The starting design was a 117-residue nanobody modelled against a cysteine hydrolase from Rhodospirillales, or possibly one domain of it. All structures here were computer-generated, and the effects on binding were predicted from them, not measured.

Target: MTNNALLIIDVQKGFINEYTRELPGKIEKLQNNYANVYAMQFINLEDSMFRKQLNWHKLSLNTQDTELAFKIRPDALVFSKYSYGATPEFIEYLQQQGITSIDVCGLSTDCCVAKIALDLFDNRILPKVLADYCASTAGCLVHKRALISLRHIIGKDNVI

Starting nanobody: QVQLVESGGGLVQAGGSLRLSCAASGIIPDLQMMAWYRQDPGKQRALVARIIRSGAAKYDDSVKGRFTISRDNAKNTVHLQMNSLKPEDTAVYYCNAYSRALNKFYWGQGTQVTVSS

Predicted structure:
């Protein structure tokens, strides 16, 4: 582990399937290696493009499937998001903490992980994507292709 | 507009104590985190202490053992007990909070703490 901070993306009950079921337990152990732990919690708002364009209605506010799928540390901070990417509020918070590099894990490698890695990159916060601690709800091949793309766009040394 | 309102700042001699308090002027749902930051002239605000709803707290190394952050979840208030104050603790102290339900940070207007030799 290369950083004092860990960002855990969308490891929520509604995203757990046959391809992702091992990840919560791994992340529950991983978090103990960091001084600072942050988590993103996706919420699918009533007016979302996920509902309109993808006919996808899971992760609605106040449903069980929004709950984190692991026992997060009691000293961790959990931020809500309503889209694929990092919120401006979260980016601003990291900058105010003086964070310039952060380890990234979670779901899905090809979706929110990739988008947030780029959001961090664009805001001069170096994302270190932990390949063994990411997964895709779409399966292993999608995950592997996403890692290839991430190595290209954020650098091979930053997908570890 | 709901605002955070600080109180308890002022002038104190080195070795003395102050207790800062902060409350919202209205209802803010789901305050996951409350915190105190300090700002020195010409510098960015820096975290002094943060406490989450569970009571778990973090402190800047320079204040560990001297400052204690606490919160009252029923009243949505946060306090900073500042003991063994030093001249280098002189700064403007800001209350900060994060509502997870609203995905919004709140800031107070700040309260001056001045520690004389």
């Amino acid at each position: 582990m290369t950083n004092n901070a860990l960002l855990i993306i969308d490891v929520q009950k509604g995203f757990i399937n046959e391809y992702t079921r091992e990840l919560p337990g791994k992340i529950e152990k991983l978090q103990n290696n960091y001084a600072n732990v942050y988590a993103m919690q996706f919420i699918n708002l009533e007016d979302s493009m996920f509902r309109k364009q993808l006919n996808w209605h899971k992760l609605s506010l106040n449903t069980q499937d929004t709950e984190l799928a692991f026992k997060i540390r009691p000293d961790a901070l959990v931020f809500s998001k309503y889209s694929y990417g990092a919120t401006p509020e979260f980016i601003e918070y990291l900058q105010q903490q003086g964070i310039t590099s952060i380890d990234v894990c979670g779901l899905s490698t090809d979706c929110c992980v990739a988008k947030i890695a780029l959001d961090l990159f664009d805001n001069r916060i170096l994302p270190k994507v932990l390949a063994d601690y990411c997964a895709s709800t779409a399966g292993c091949l999608v995950h592997k292709r996403a890692l290839i793309s991430l190595r290209h766009i954020i650098g091979k040394d930053n997908v570890i | 507009q709901v605002q955070l309102v600080e109180s308890g700042g002022g002038l104190v001699q080195a070795g003395g104590s102050l207790r800062l308090s902060c409350a919202a002027s209205g209802i803010i749902p789901d305050l996951q985190m409350m915190a105190w930051y300090r700002q020195d002239p010409g510098k960015q605000r820096a975290l002094v202490a943060r406490i989450i709803r569970s009571g778990a707290a973090k402190y800047d190394d320079s204040v560990k053992g001297r400052f204690t952050i606490s919160r009252d979840n029923a009243k949505n208030t946060v306090h900073l007990q500042m003991n063994s104050l030093k001249p280098e603790d002189t700064a403007v102290y800001y209350c900060n909070a994060y509502s997870r339900a609203l995905n919004k940070f709140y800031w107070g207007q700040g309260t001056q703490v001045t520690v004389s030799s």

Numbering runs sequentially along each chain, without an antibody scheme. The nanobody lay across the target's L77–S80 strand, with CDR1 against L77 and V78 and CDR3 along V78–Y82. CDR2 met the loop around target D75, while CDR3's F105 and the framework's Y37 and W107 faced the helix carrying target E89–Q97. Each round mutated the template, meaning the best design so far.

## Round 1

Under Y98→L and F105→W, both in CDR3, predicted binding was worse. Binder Y98 had rested on target F79 and hydrogen-bonded to the S80 backbone, while binder F105 lay against target F79, E89 and Y93. Leucine lacks the hydroxyl and tryptophan adds bulk, but the variant could not be placed reliably, so neither can be singled out.

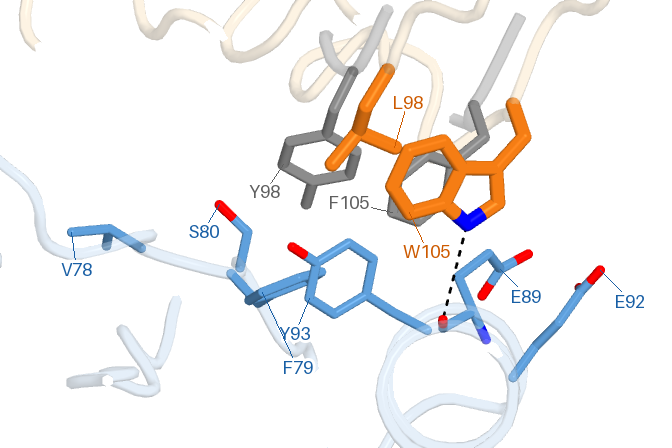
Y98→L and F105→W near target F79, S80 and Y93, with old side chains gray, new ones orange and target residues blue, as in all close-ups. Only one of the repeated predictions is pictured each time, with dashes for its possible hydrogen bonds; the description keeps to bonds found in a majority of the models.

## Round 2

On this prediction, R50→H with F105→I would weaken binding. In CDR2, R50 had hydrogen-bonded to the backbone of target D75, which the shorter histidine might not reach. Isoleucine replaced a flat ring with a branched side chain. No dependable model emerged to separate these effects.

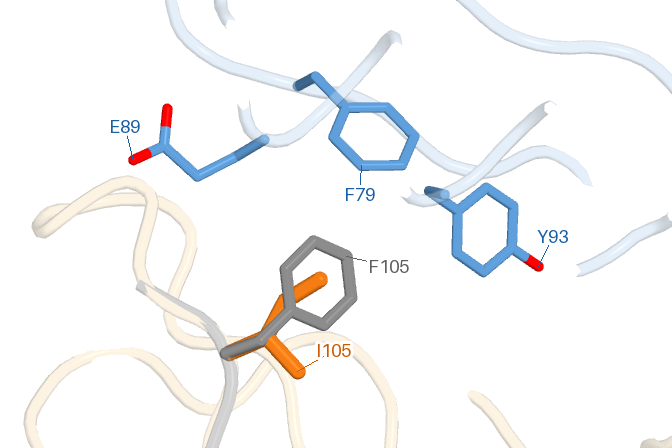
F105→I laid onto the earlier pose, with target F79, E89 and Y93.

## Round 3

The binder was altered by K58→G and Y98→I, and its predicted grip loosened. CDR2's K58 had hydrogen-bonded to target N36 and the A35 backbone, despite the nearby positive charge of target R73. The pair removed polar anchoring groups from two loops, and the docking became uncertain.

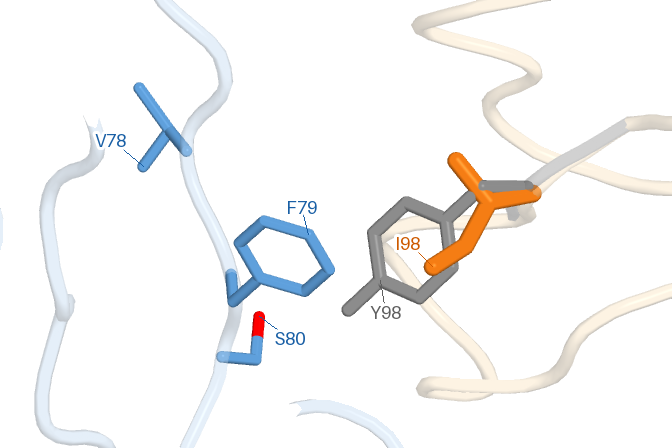
Y98→I laid onto the earlier pose, with target V78, F79 and S80.

## Round 4

With F105→N alone, computed binding was worse, and no convincing arrangement was found. A small polar amide probably made a poor substitute for a hydrophobic side chain beside target F79, Y93 and the carbon stem of E89.

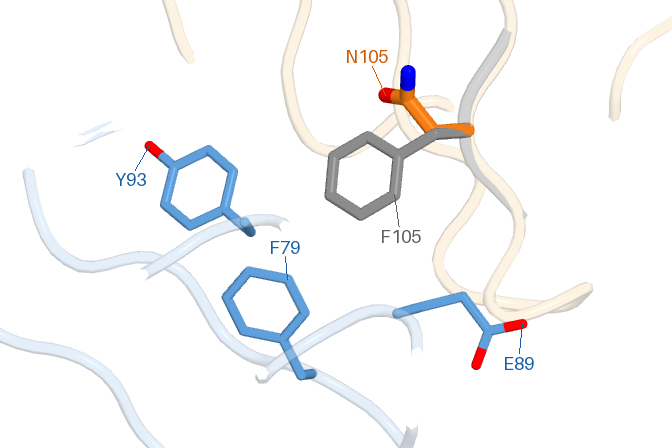
F105→N laid onto the earlier pose, with target F79, E89 and Y93.

## Round 5

I52→L and S54→N, both in CDR2, were predicted to make binding much stronger. Serine had only grazed target P74, whereas N54 hydrogen-bonded to its backbone. L52 kept isoleucine's contact with target D75 but gave up L77. Elsewhere, binder K58 settled against D75, and binder N103 lost its bond to the target's S80 backbone.

The longer amide reaching an exposed backbone carbonyl is an attractive explanation, though the mutations were never separated. Both entered the template.

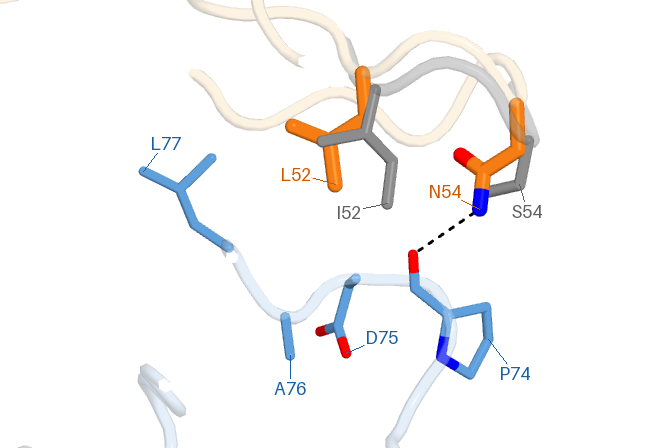
I52→L and S54→N with target P74, D75, A76 and L77.

## Round 6

CDR3 received Y98→T and A101→M, and the modelled grip slackened greatly. A101 had only brushed target Y82, and where methionine would go remained unresolved. Threonine has a hydroxyl, but is probably too short to stand in for tyrosine against target F79 and S80.

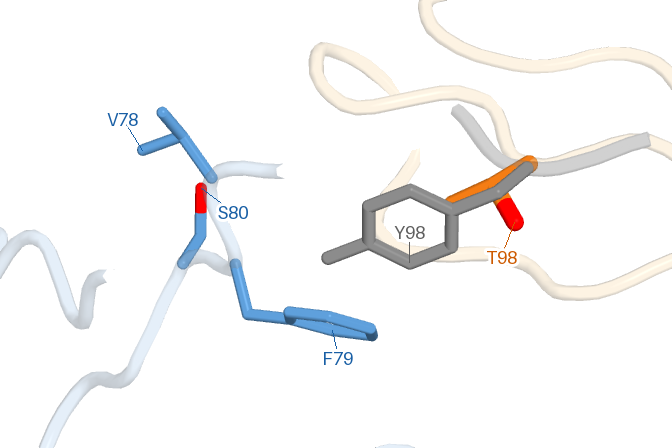
Y98→T laid onto the earlier pose, with target V78, F79 and S80.

## Round 7

Under R100→E and N103→F, predicted binding was far worse. Binder R100 had lain along target V78, its backbone bonded to S80, while binder N103 touched target S80 and Y82. Either the charge reversal or the bulky ring could have disturbed this stretch of CDR3; the model was too uncertain to say which.

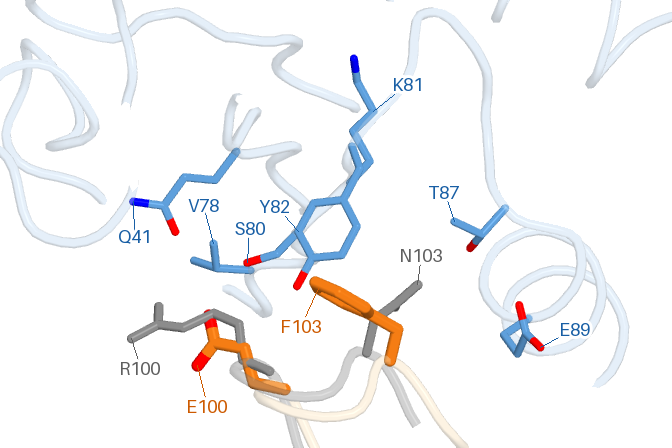
R100→E and N103→F near target Q41, V78, S80 and Y82.

## Round 8

On this prediction, L102→E with F105→L would strengthen binding. Binder position 102 stayed at the margin of target Y82, where a charged residue could plausibly face water. L105 left target F79 and Y93, kept E89 and picked up E92. Meanwhile binder M33 reached target Y93, binder Y37 met Q96, and binder N103 hydrogen-bonded to E89.

The smaller side chain may have let the nanobody settle differently against the helix, although E102 could also have contributed. Both were carried forward.

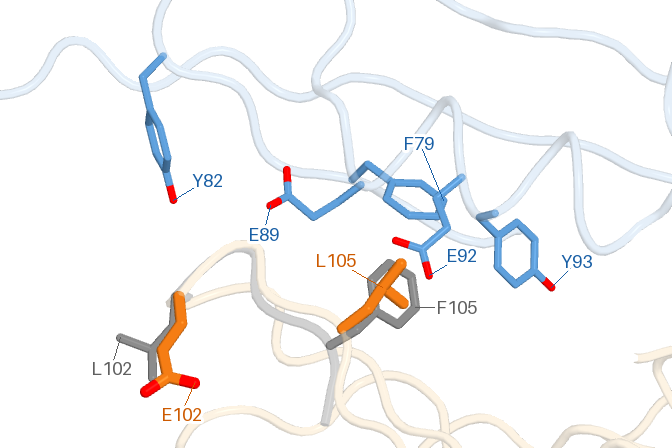
L102→E and F105→L near target F79, Y82, E89, E92 and Y93.

## Round 9

The binder was altered by A56→E and Y98→R, and its predicted hold weakened sharply. CDR2's A56 had sat against target D75, so glutamate risked charge repulsion, while arginine put a flexible cation where a ring had met target F79. Without a trustworthy complex, both remain conjectures.

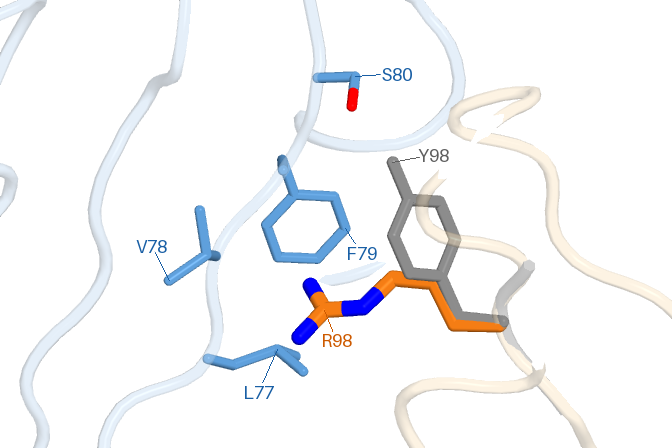
Y98→R laid onto the earlier pose, with target L77 through S80.

## Round 10

Under Y98→N alone, computed binding was far worse, and the nanobody had no well-defined placement. Asparagine can hydrogen-bond, but presumably lacked both the reach to the target's S80 backbone and the broad surface to cover F79.

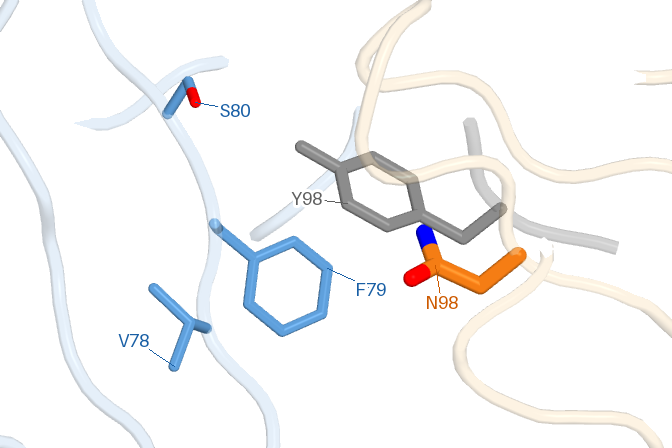
Y98→N with target V78, F79 and S80.

## Round 11

K58→N was predicted to make binding much weaker. By now the lysine formed a salt bridge with target D75, besides its bonds to A35 and N36. Asparagine kept none of these and instead touched target L61, while binder M33 lost target L77, suggesting that the nanobody had shifted. Lysine's length and charge apparently outweighed any repulsion from target R73.

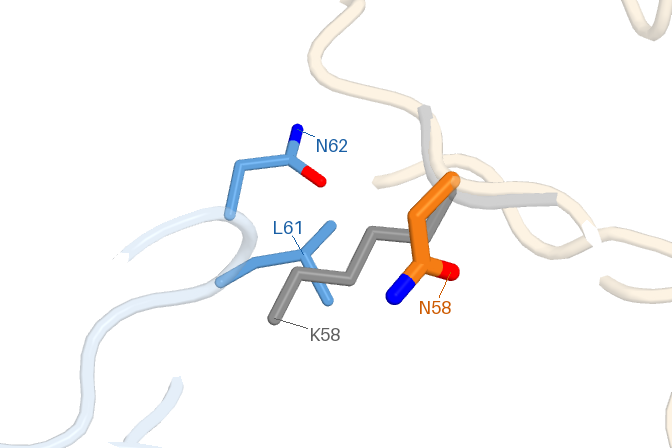
K58→N with the old binder laid onto the new pose, beside target L61 and N62.

## Round 12

CDR2 received L52→F, and the modelled grip loosened greatly, leaving no credible docking. Leucine had fitted against target D75. Since isoleucine had also been accommodated there, the larger, rigid ring may have crowded the loop.

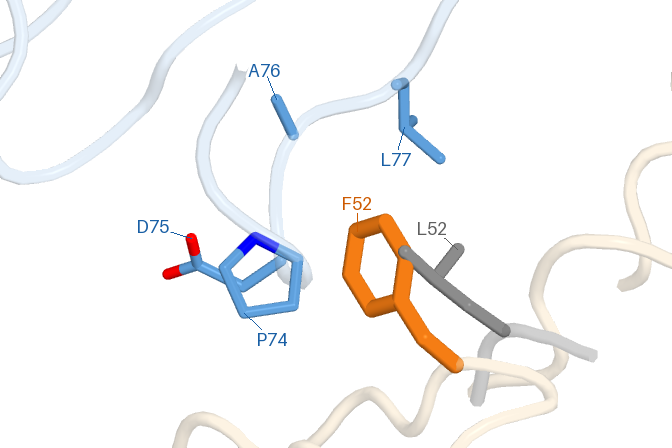
L52→F with target P74, D75, A76 and L77.

## Round 13

Under Y98→V, predicted binding was far worse, and the complex could not be modelled with confidence. Valine offered neither a hydroxyl for the target's S80 backbone nor much surface for F79, so hydrophobicity alone seemed insufficient.

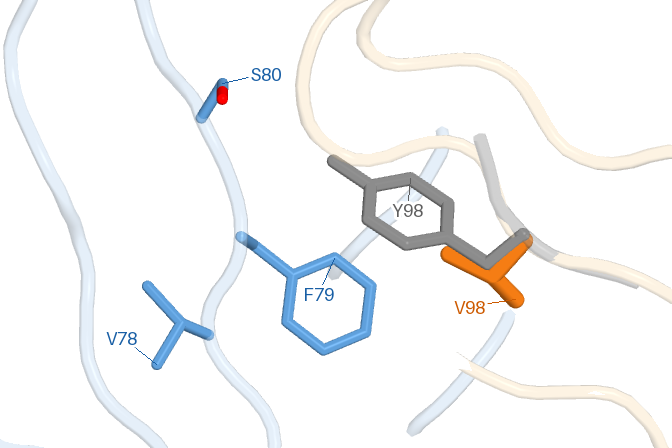
Y98→V laid onto the earlier pose, with target V78, F79 and S80.

## Round 14

On this prediction, R100→K would make binding stronger. Lysine preserved arginine's contact with target V78 and its backbone bond to S80. It also lay against target Q41 and added hydrogen bonds to Q41 and S80. With the charge unchanged, the likely advantage was a compact amine fitting where the broad guanidinium had not. K100 joined the template.

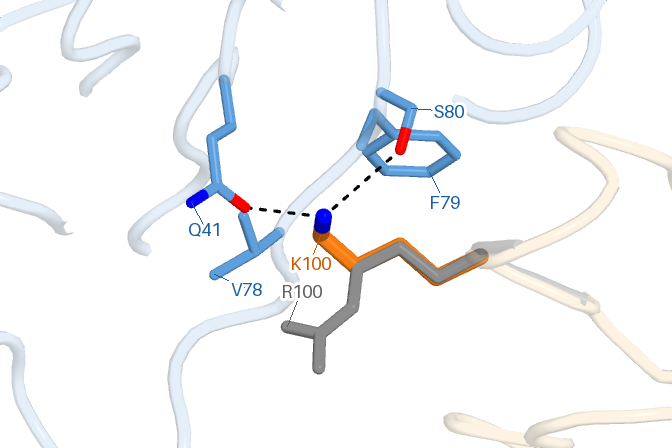
R100→K with target Q41, V78, F79 and S80.

## Round 15

The binder was altered by L105→V, which loosened its predicted grip. Valine still touched target E89 but no longer E92, and the framework's W107 lost a hydrogen bond it had acquired to E92. Leucine's extra length probably helped seat this edge against the helix.

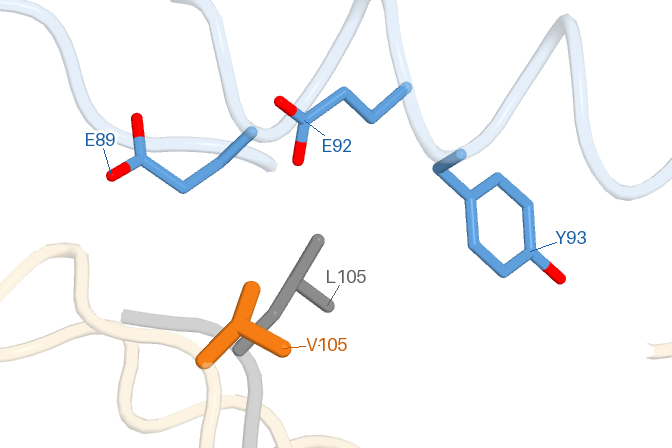
L105→V with target E89, E92 and Y93.

## Round 16

Under Y98→P and L105→Y, computed binding was far worse. Proline removed the ring and hydroxyl that had engaged target F79 and S80, and it constrains the backbone too. Tyrosine added bulk beside target E89 and E92. The placement was unreliable, and their separate effects unknown.

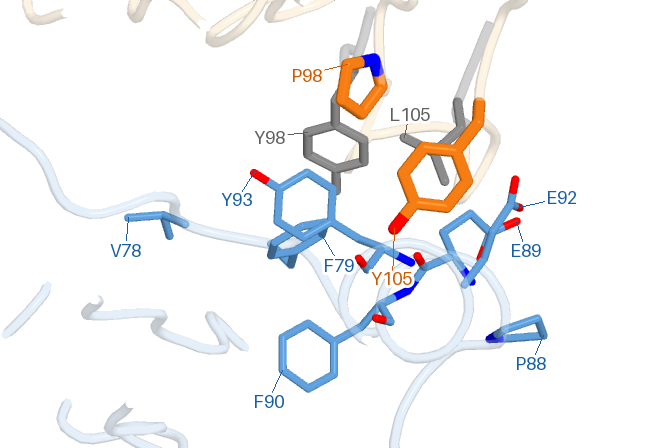
Y98→P and L105→Y laid onto the earlier pose, near target F79, E89, E92 and Y93.

## The final design

The best design was the template from round 14, carrying I52→L, S54→N, R100→K, L102→E and F105→L. Its interface was modelled with confidence, and it was predicted to bind far better than the start.

Final nanobody: QVQLVESGGGLVQAGGSLRLSCAASGIIPDLQMMAWYRQDPGKQRALVARILRNGAAKYDDSVKGRFTISRDNAKNTVHLQMNSLKPEDTAVYYCNAYSKAENKLYWGQGTQVTVSS

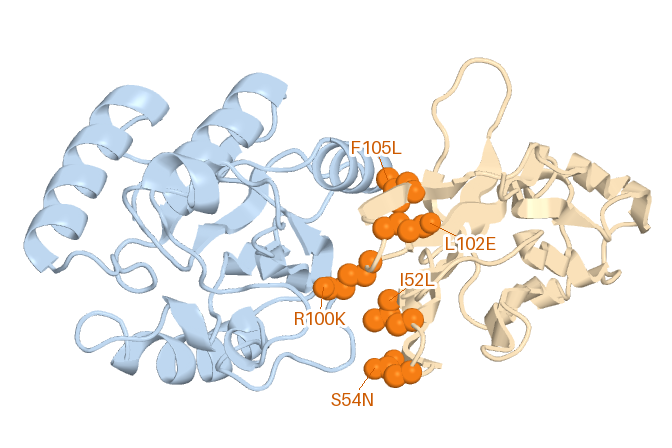
The final complex, with the target pale blue, the binder pale orange and side chains that differ from the start as orange spheres.

## What this target wants

Along the target's strand, the predictions favored tyrosine at binder position 98, covering F79 and bonding to the S80 backbone, and lysine at 100, reaching Q41 and S80. Every variant lacking Y98 fared worse, including both single substitutions.

At the target's D75 loop, they favored a long, positive K58, with the pairing of aliphatic L52 and hydrogen-bonding N54. Against the helix, they favored medium-sized, hydrophobic L105, introduced together with peripheral E102. Binder Q32, M33, Y37, R50, A56, N103 and W107 completed the interface, though none was tested alone.

The predictions argued against replacing Y98, shortening K58, putting a bulky ring at 52, or using asparagine or valine at 105. Glutamate at binder position 56 or 100 also looked unpromising, but each was tried only alongside another mutation.